Antibody variants against Na(+)-translocating NADH-quinone reductase subunit B

The target is Na(+)-translocating NADH-quinone reductase subunit B from Paraglaciecola: MFTYELQSVTTQKPDIEVVTVESHEMSLYILRLTIASRKGVVFDKQTKRPAVFRSTEHIREVLSECNVAYAELIHLSPYDEMIGNGKSERAMVLPLFI

The starting antibody Fv, numbered sequentially along each chain, is: VH: QVQLVQSGAEVKKPGASVKVSCKASGYTSDEYIINWMRQAPGQGLEWMGWILVLFGEPTYADKFQGRVTFTLDTSISTAYMELSRLRSDDTAVYYCARTPTAPTPGYEVKWGQGTLVTVSS VL: DVVMTQSPLSLPVTLGQPASISCRSSQSLLDSGGVNYLHWYLQKPGQSPQLLIYLAEFRAWGVPDRFSGSGSGTDFTLKISRVEAEDVGVYYCMQEFQTPHTFGQGTKLEIK

Computed backbone of the complex, before any changes:
């Protein structure tokens, strides 16, 4: 798995194969990108952790000038998180229009 | 349910090194951070650094840079902290703590029981 | 380094009464996404610290709803609506906005 630095994404405006928005409860989102067949998580350089977004609108702004081939929203079940399934196949996957 | 079990108490002389282990049980993902903290007797908490398990790259607080090393043995779910060139003011309880890489709902933090390291001549 | 300053450092409280602890940081802990990287821990006597509140406002799993966190930027507050005997210990605020991560001095809560 790769990391993509948030500011670099906004300035370099890369071509993106897949945008995966990981939706959690409390309107918290994690952004994952597939670029050149390499899936990675968008990191915040300040905190040195995955960037946390409070809305899909903010994610759309970050990606506003990137060419995106496909975007999806994954909603992780609280049940799956409690039993340690992580990003299981039970996650709800929905197309996302950017 | 995650539990963190640390190695036992140690008594060291100045100039020696100590290696504390932190073994995790019951977890099934590698999207965690192992933090290391210490607490001198009667004092507050001090962060020493962390290691992101998935990426294996440690970050050390500047105060400990050059004296501390964090390593992982993922085959036995164990993290290690080694502190070298010990001084008497390194006497403390050393803690490992596991936090999720992303601070989202379901955010679960577990601390080990602590390891007393005593440095005396 | 970000300096975290707690007040009070000693907090005697009558059982069943509210308690409030203040934490101030030397710089803002609020990121551009609207998230405050401030956490509250409780260390009960003889125990390891346990997380109470993360990102200034969210209760950790299993923490009773009598605990609440508020604040933003540089000023943060932990409140206990009704203190119980099991709440005795030392409370720490901690920032994860930048490395090194830093803790407040601690607030010792005691039943008077």
């Amino acid at each position: 798995m790769f990391t993509y630095e948030l500011q670099s994404v906004t300035t370099q405006k890369p071509d993106i194969e897949v945008v995966t928005v990981e939706s959690h409860e409390m309107s918290l989102y994690i952004l994952r990108l597939t670029i050149a067949s390499r899936k990675g998580v968008v990191f915040d350089k300040q905190t040195k952790r995955p960037a946390v977004f409070r809305s899909t609108e903010h994610i759309r702004e970050v990606l506003s000038e990137c060419n995106v081939a496909y975007a999806e929203l994954i909603h992780l079940s609280p049940y799956d998180e409690m039993i340690g399934n992580g990003k299981s196949e039970r996650a709800m996957v929905l197309p996302l229009f950017i | 349910q995650v539990q963190l079990v640390q190695s036992g108490a140690e008594v060291k002389k100045p100039g020696a090194s100590v290696k504390v282990s932190c073994k995790a049980s019951g977890y099934t993902s590698d999207e965690y951070i192992i933090n290391w903290m210490r607490q001198a007797p009667g004092q507050g908490l001090e962060w020493m650094g962390w290691i992101l398990v998935l990426f294996g790259e440690p970050t050390y607080a500047d105060k400990f840079q050059g004296r501390v090393t964090f390593t992982l043995d993922t085959s036995i779910s164990t993290a290690y902290m080694e502190l070298s060139r010990l001084r008497s003011d390194d006497t403390a309880v050393y803690y490992c703590a596991r936090t999720p890489t992303a601070p989202t709902p379901g955010y679960e933090v577990k601390w080990g029981q602590g390891t007393l390291v005593t440095v005396s001549s | 380094d970000v300096v975290m300053t707690q007040s009070p450092l000693s907090l005697p409280v009558t059982l069943g009464q509210p308690a409030s602890i203040s934490c101030r940081s030397s710089q803002s802990l609020l990121d551009s996404g609207g998230v405050n990287y401030l956490h509250w821990y409780l260390q009960k006597p003889g125990q390891s610290p346990q997380l109470l509140i993360y990102l200034a406002e969210f209760r950790a799993w299993g923490v009773p709803d009598r605990f609440s966190g508020s604040g933003s930027g540089t000023d943060f507050t932990l409140k206990i609506s009704r203190v119980e005997a099991e709440d005795v210990g030392v409370y720490y605020c901690m920032q994860e906005f930048q490395t090194p991560h830093t803790f407040g001095q601690g607030t010792k809560l005691e039943i008077k």

All structures and outcomes here are computed predictions, and none has been tested by experiment.

Is heavy-chain T104→S, in CDR-H3, good or bad for binding? Neither, by prediction, so the start remains the current lead. Serine keeps threonine's contact with target H24 and trades packing against target I30 for a hydrogen bond to target E81. The flanking prolines also lose some packing, which may cancel any benefit from the bond.

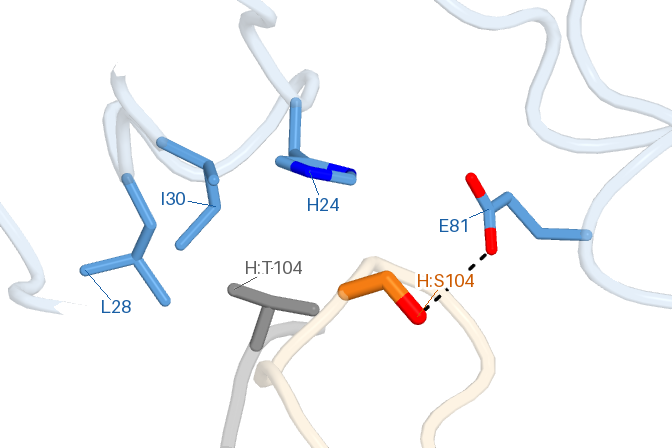
Heavy-chain T104→S beside target H24, I30 and E81, with the old side chain gray, the new one orange and target residues blue. Each close-up shows one of several predicted models, with close polar atoms joined by dashes; only those that persist from model to model count as bonds in the text.

Does heavy-chain P103→S help or hurt? It is predicted to hurt and is dropped. Proline rests against target R49 and V52, and its ring probably stiffens CDR-H3. The serine variant cannot be placed reliably, so its contacts offer no explanation.

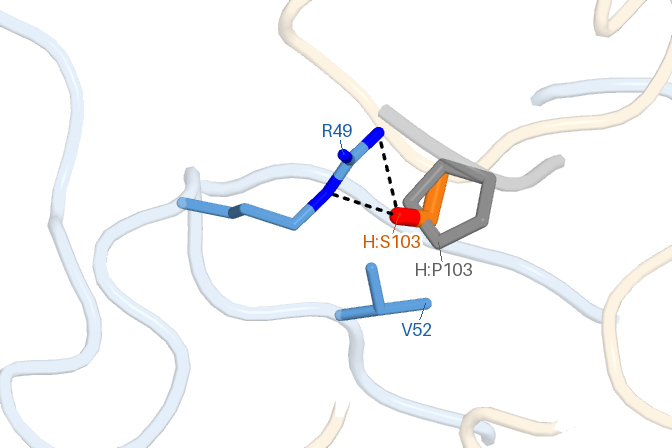
Heavy-chain P103→S with target R49 and V52.

If we swap in light-chain F97→M, does the antibody hold on any differently? Not really; the predicted hold is much the same, and the lead stands. Both side chains lie against target Q46, suggesting that this CDR-L3 contact needs no aromatic ring.

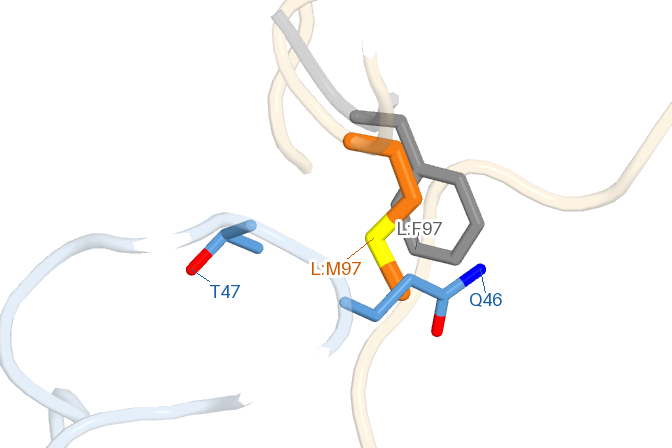
Light-chain F97→M with target Q46 and T47.

Good or bad for binding: light-chain G33→L, in CDR-L1? Good, by a large predicted margin, and this variant becomes the current lead. Glycine only grazes target R54 and H58, whereas leucine settles against target L6, A51, F53 and H58. Covering this mostly nonpolar patch probably outweighs the packing lost at heavy-chain W50, F55 and P105.

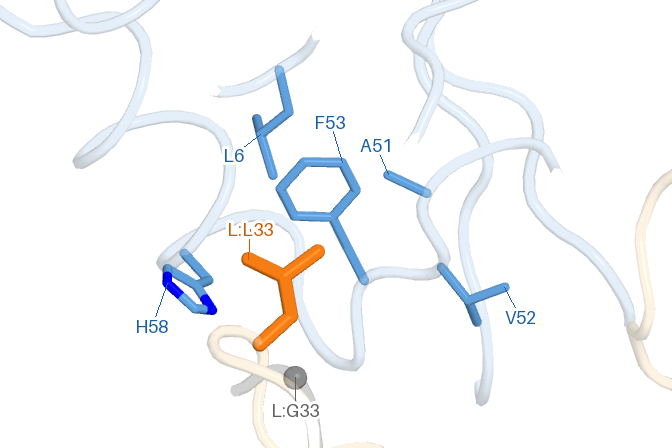
Light-chain G33→L with target L6, A51, F53 and H58.

Does heavy-chain L54→I + heavy-chain P105→L + light-chain L33→V help or hurt? It hurts predicted binding badly and is set aside. In CDR-H2, isoleucine loses leucine's contact with target M1. Heavy-chain L105 keeps target H24 and E25 but loses L28, and the shorter light-chain V33 retains only F53 of the target's nonpolar patch. Every change sheds packing, so none can take the blame alone.

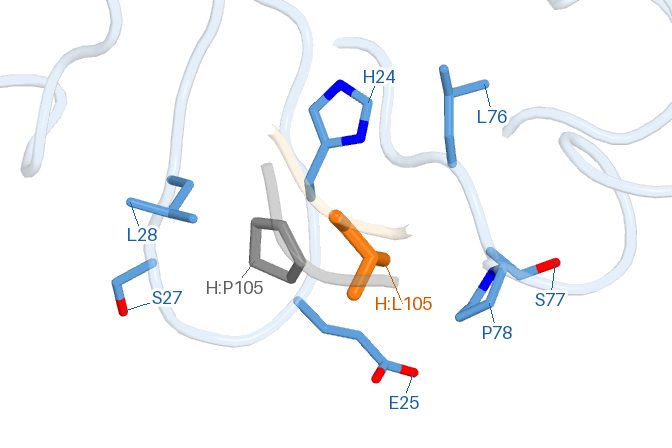
Heavy-chain P105→L with target H24, E25 and L28.

With heavy-chain L54→V, is the hold any different? Not in the prediction, and leucine stays. Valine still reaches target M1, so a smaller, branched hydrophobic side chain seems sufficient here.

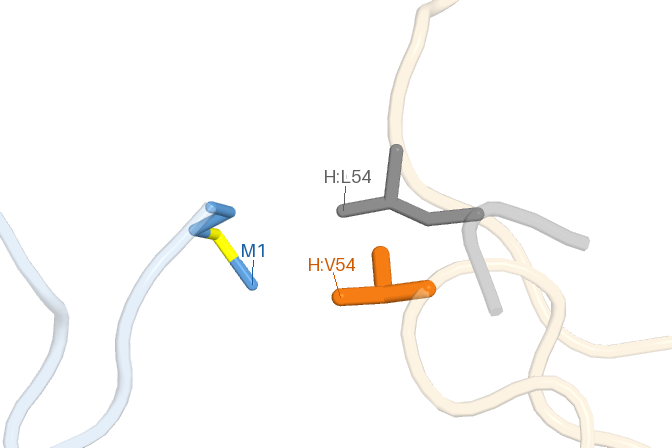
Heavy-chain L54→V with target M1.

Is heavy-chain R98→E + T104→S + P105→W good or bad for binding? Neither, as modelled, and the lead is unchanged. Position 98 makes no lasting target contact with either charge, serine loosens the contact with target H24, and tryptophan lies against target P78 and E81 where proline meets H24, E25 and L28. These CDR-H3 changes may each be minor, or they may offset one another.

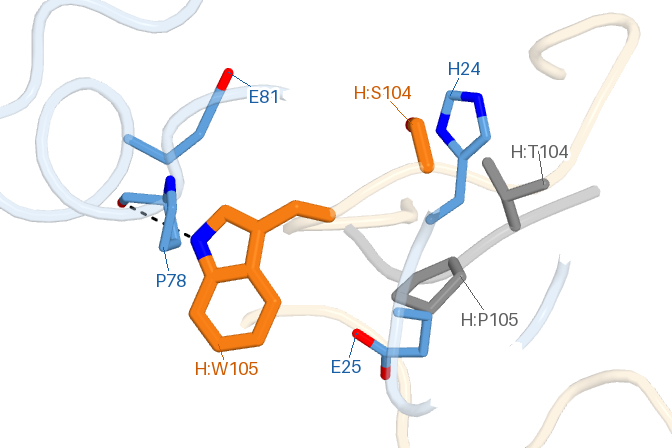
Heavy-chain P105→W + T104→S with target H24, E25, P78 and E81, the old binder overlaid on the new pose.

Does heavy-chain L54→Y + light-chain L33→F + light-chain F97→L help or hurt? It hurts, by prediction, and is not kept. Tyrosine stays against target M1 and adds a hydrogen bond to its backbone. Light-chain F33 reaches target V62 but gives up A51, while light-chain L97 still touches target Q46 without the earlier backbone hydrogen bond. The ring at 33 may fit poorly, but this step cannot separate the effects.

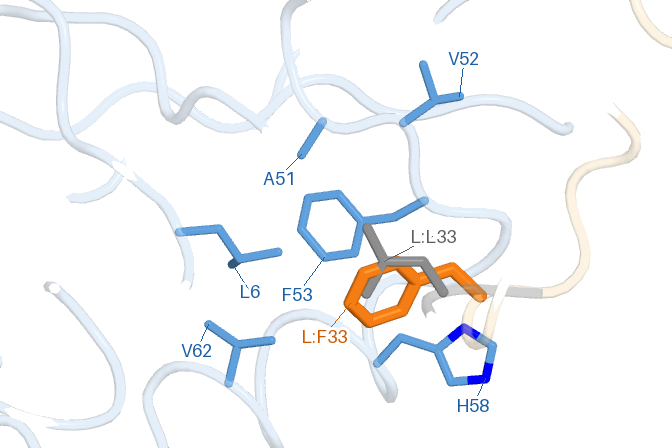
Light-chain L33→F with target L6, A51, F53, H58 and V62.

If we swap in heavy-chain Y27→F, does the grip change? Not really; predicted binding is similar, and tyrosine stays. This CDR-H1 residue only brushes the target, at G84 before and E81 after, so its hydroxyl probably contributes little.

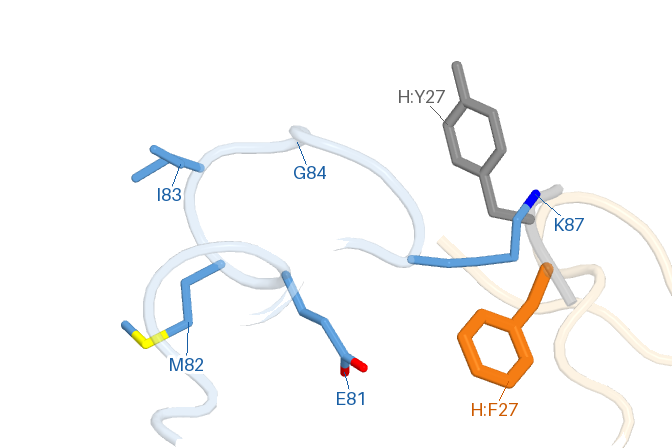
Heavy-chain Y27→F with target E81, M82, I83 and G84.

Good or bad for binding: light-chain S32→T? Neither, in the prediction, so the lead stands. Both residues sit at the fringe of target H58, and the added methyl group finds no new packing.

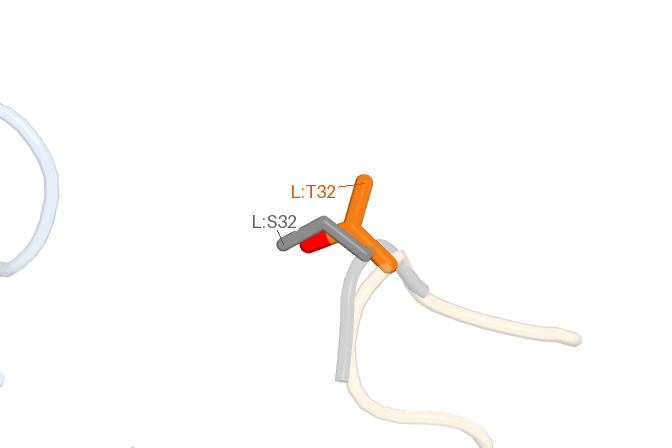
Light-chain S32→T, with no target residue near enough to be drawn.

Does light-chain L55→N, in CDR-L2, help or hurt? It hurts predicted binding severely and is dropped. Leucine only skims target L28 and V52, and asparagine still skims L28, so direct contacts hardly explain the size of the loss. Elsewhere, heavy-chain P105 leaves target H24 and light-chain F97 loses its backbone hydrogen bond to target Q46. Perhaps leucine supports the surrounding loops in a way a polar amide cannot.

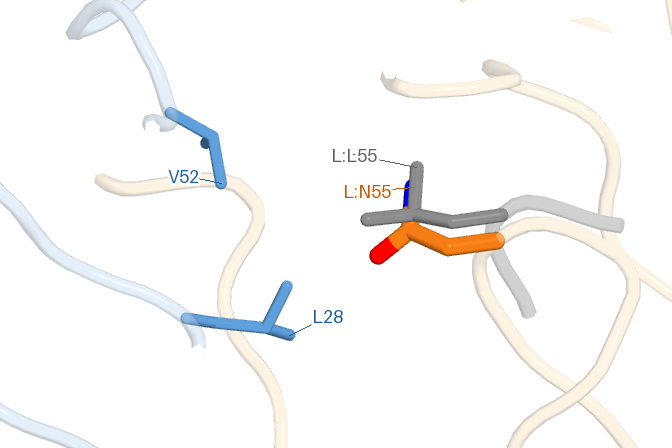
Light-chain L55→N with target L28 and V52.

With light-chain L33→Y, does the antibody hold on differently? Yes, its predicted hold is far weaker, and leucine stays. Like phenylalanine, tyrosine keeps target L6, F53 and H58 and exchanges A51 for V62. Contacts shift in other loops too, including loss of the backbone hydrogen bond from light-chain F97 to target Q46. The bulky ring may force the antibody to sit less favorably.

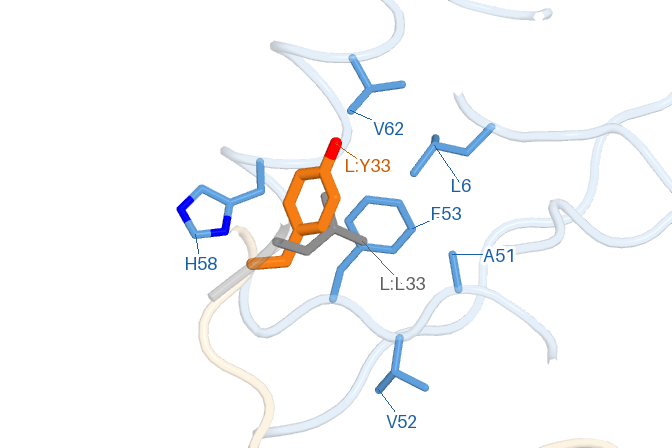
Light-chain L33→Y with target L6, A51, F53, H58 and V62.

Is heavy-chain L52→Y, in CDR-H2, good or bad for binding? Good, as predicted, and it joins light-chain L33 in the current lead. Just before this step, leucine makes only a glancing contact with target K48. Tyrosine puts its ring against target F43 and hydrogen-bonds to the K48 backbone, so its longer reach and polar tip both seem useful.

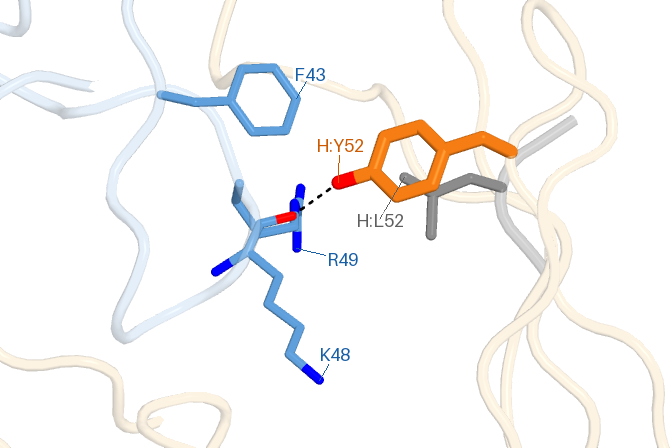
Heavy-chain L52→Y with target F43, K48 and R49.

Does light-chain L33→N help or hurt? Neither, by prediction, and leucine is retained. Asparagine gives up target L6 and A51, but lies against F53 and H58 and hydrogen-bonds to the backbone of target V52. Being close to leucine in size, it apparently fits the same space and makes up for lost packing with a polar bond.

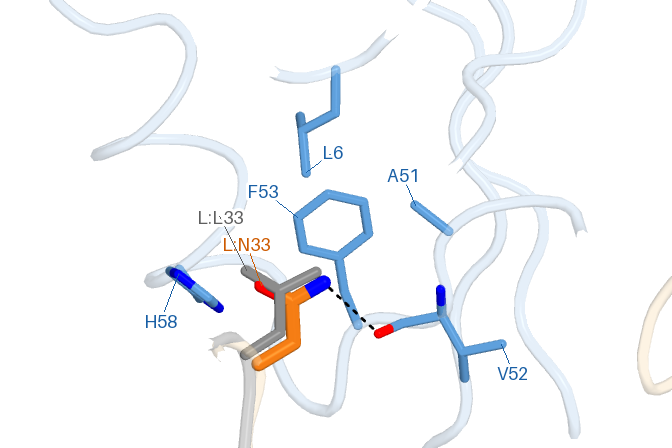
Light-chain L33→N with target L6, A51, V52, F53 and H58.

If we swap in heavy-chain T101→A + light-chain D31→S + light-chain F97→L, does the hold change? Yes, it is predicted to improve, and all three enter the current lead. Heavy-chain A101 stays against target P50 and light-chain L97 against target Q46, though their backbone hydrogen bonds, to target R49 and Q46 respectively, are lost. Light-chain S31 just grazes Q46 and removes a negative charge from beside target D44. Relief of that repulsion is a plausible cause, but no variant tests it alone.

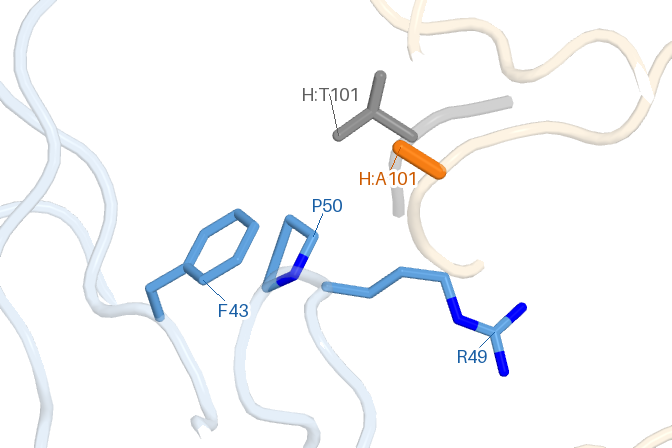
Heavy-chain T101→A with target F43, R49 and P50.

Good or bad for binding: heavy-chain G106→K? Neither, as modelled, so glycine stays. Both residues graze target P78. Lysine also approaches target E81 but forms no salt bridge, and heavy-chain P105 loses its contact with target S77.

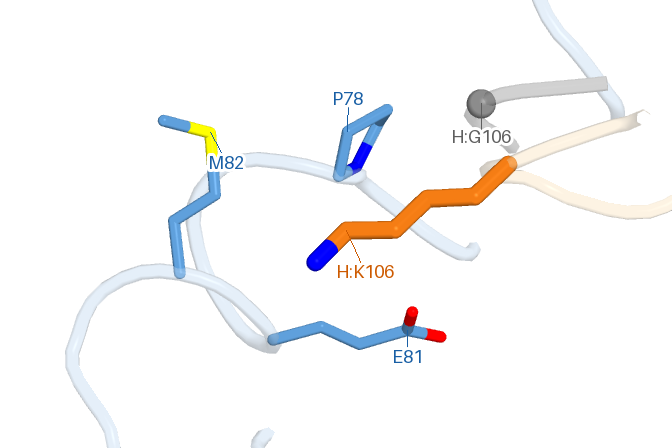
Heavy-chain G106→K with target P78, E81 and M82.

Does heavy-chain D30→T + heavy-chain Y52→P + light-chain L33→N help or hurt? It is predicted to hurt and is discarded. Heavy-chain position 30 has no stable target contact either way, and proline loses tyrosine's packing against target F43. Asparagine again trades some packing for a bond to the target V52 backbone. Since that trade is neutral on its own in an earlier lead, proline is the likeliest cause, though it is not isolated.

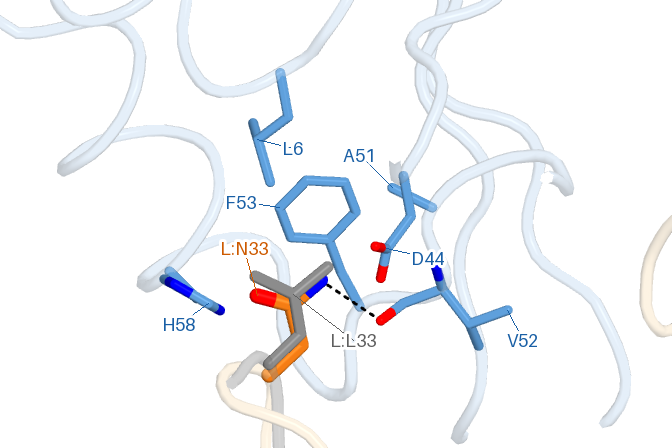
Light-chain L33→N with target L6, A51, V52, F53 and H58.

The best design overall carries heavy-chain L52→Y + T101→A and light-chain D31→S + G33→L + F97→L. It is predicted to bind far better than the start, with a confidently modelled interface: VH: QVQLVQSGAEVKKPGASVKVSCKASGYTSDEYIINWMRQAPGQGLEWMGWIYVLFGEPTYADKFQGRVTFTLDTSISTAYMELSRLRSDDTAVYYCARTPAAPTPGYEVKWGQGTLVTVSS VL: DVVMTQSPLSLPVTLGQPASISCRSSQSLLSSLGVNYLHWYLQKPGQSPQLLIYLAEFRAWGVPDRFSGSGSGTDFTLKISRVEAEDVGVYYCMQELQTPHTFGQGTKLEIK

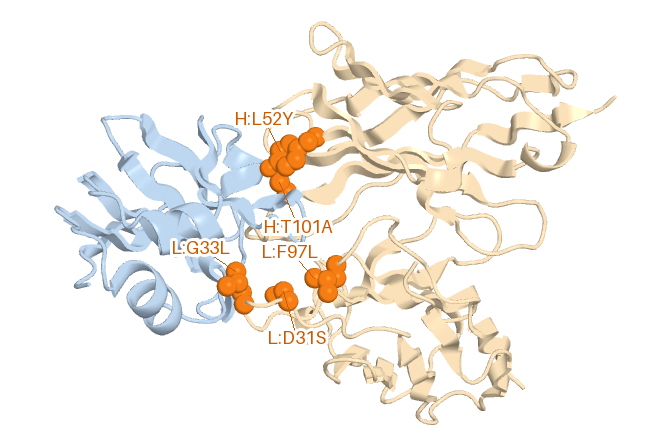
The final complex, with the target pale blue, the antibody pale orange and side chains that differ from the start as orange spheres.

Against this target, the predictions most clearly favor a medium-sized side chain at light-chain 33, facing target L6, A51, F53 and H58: leucine for packing, or asparagine with its bond to the backbone. They also favor tyrosine at heavy-chain 52 against target F43, proline at heavy-chain 103 against target V52, and leucine at light-chain 55 despite its slight contact. A neutral residue at light-chain 31, near target D44, may help as well. Salt bridges from heavy-chain E31 to target R32 and from light-chain E96 to target R49 appear in both the starting and final models, though their worth is untested.

Heavy-chain 54 and light-chain 97 each accept more than one hydrophobic residue, and conservative changes at the rim make little predicted difference. The choices to avoid, by these predictions, are glycine or a bulky ring at light-chain 33, a polar amide at light-chain 55, serine at heavy-chain 103 and, less certainly, proline at heavy-chain 52.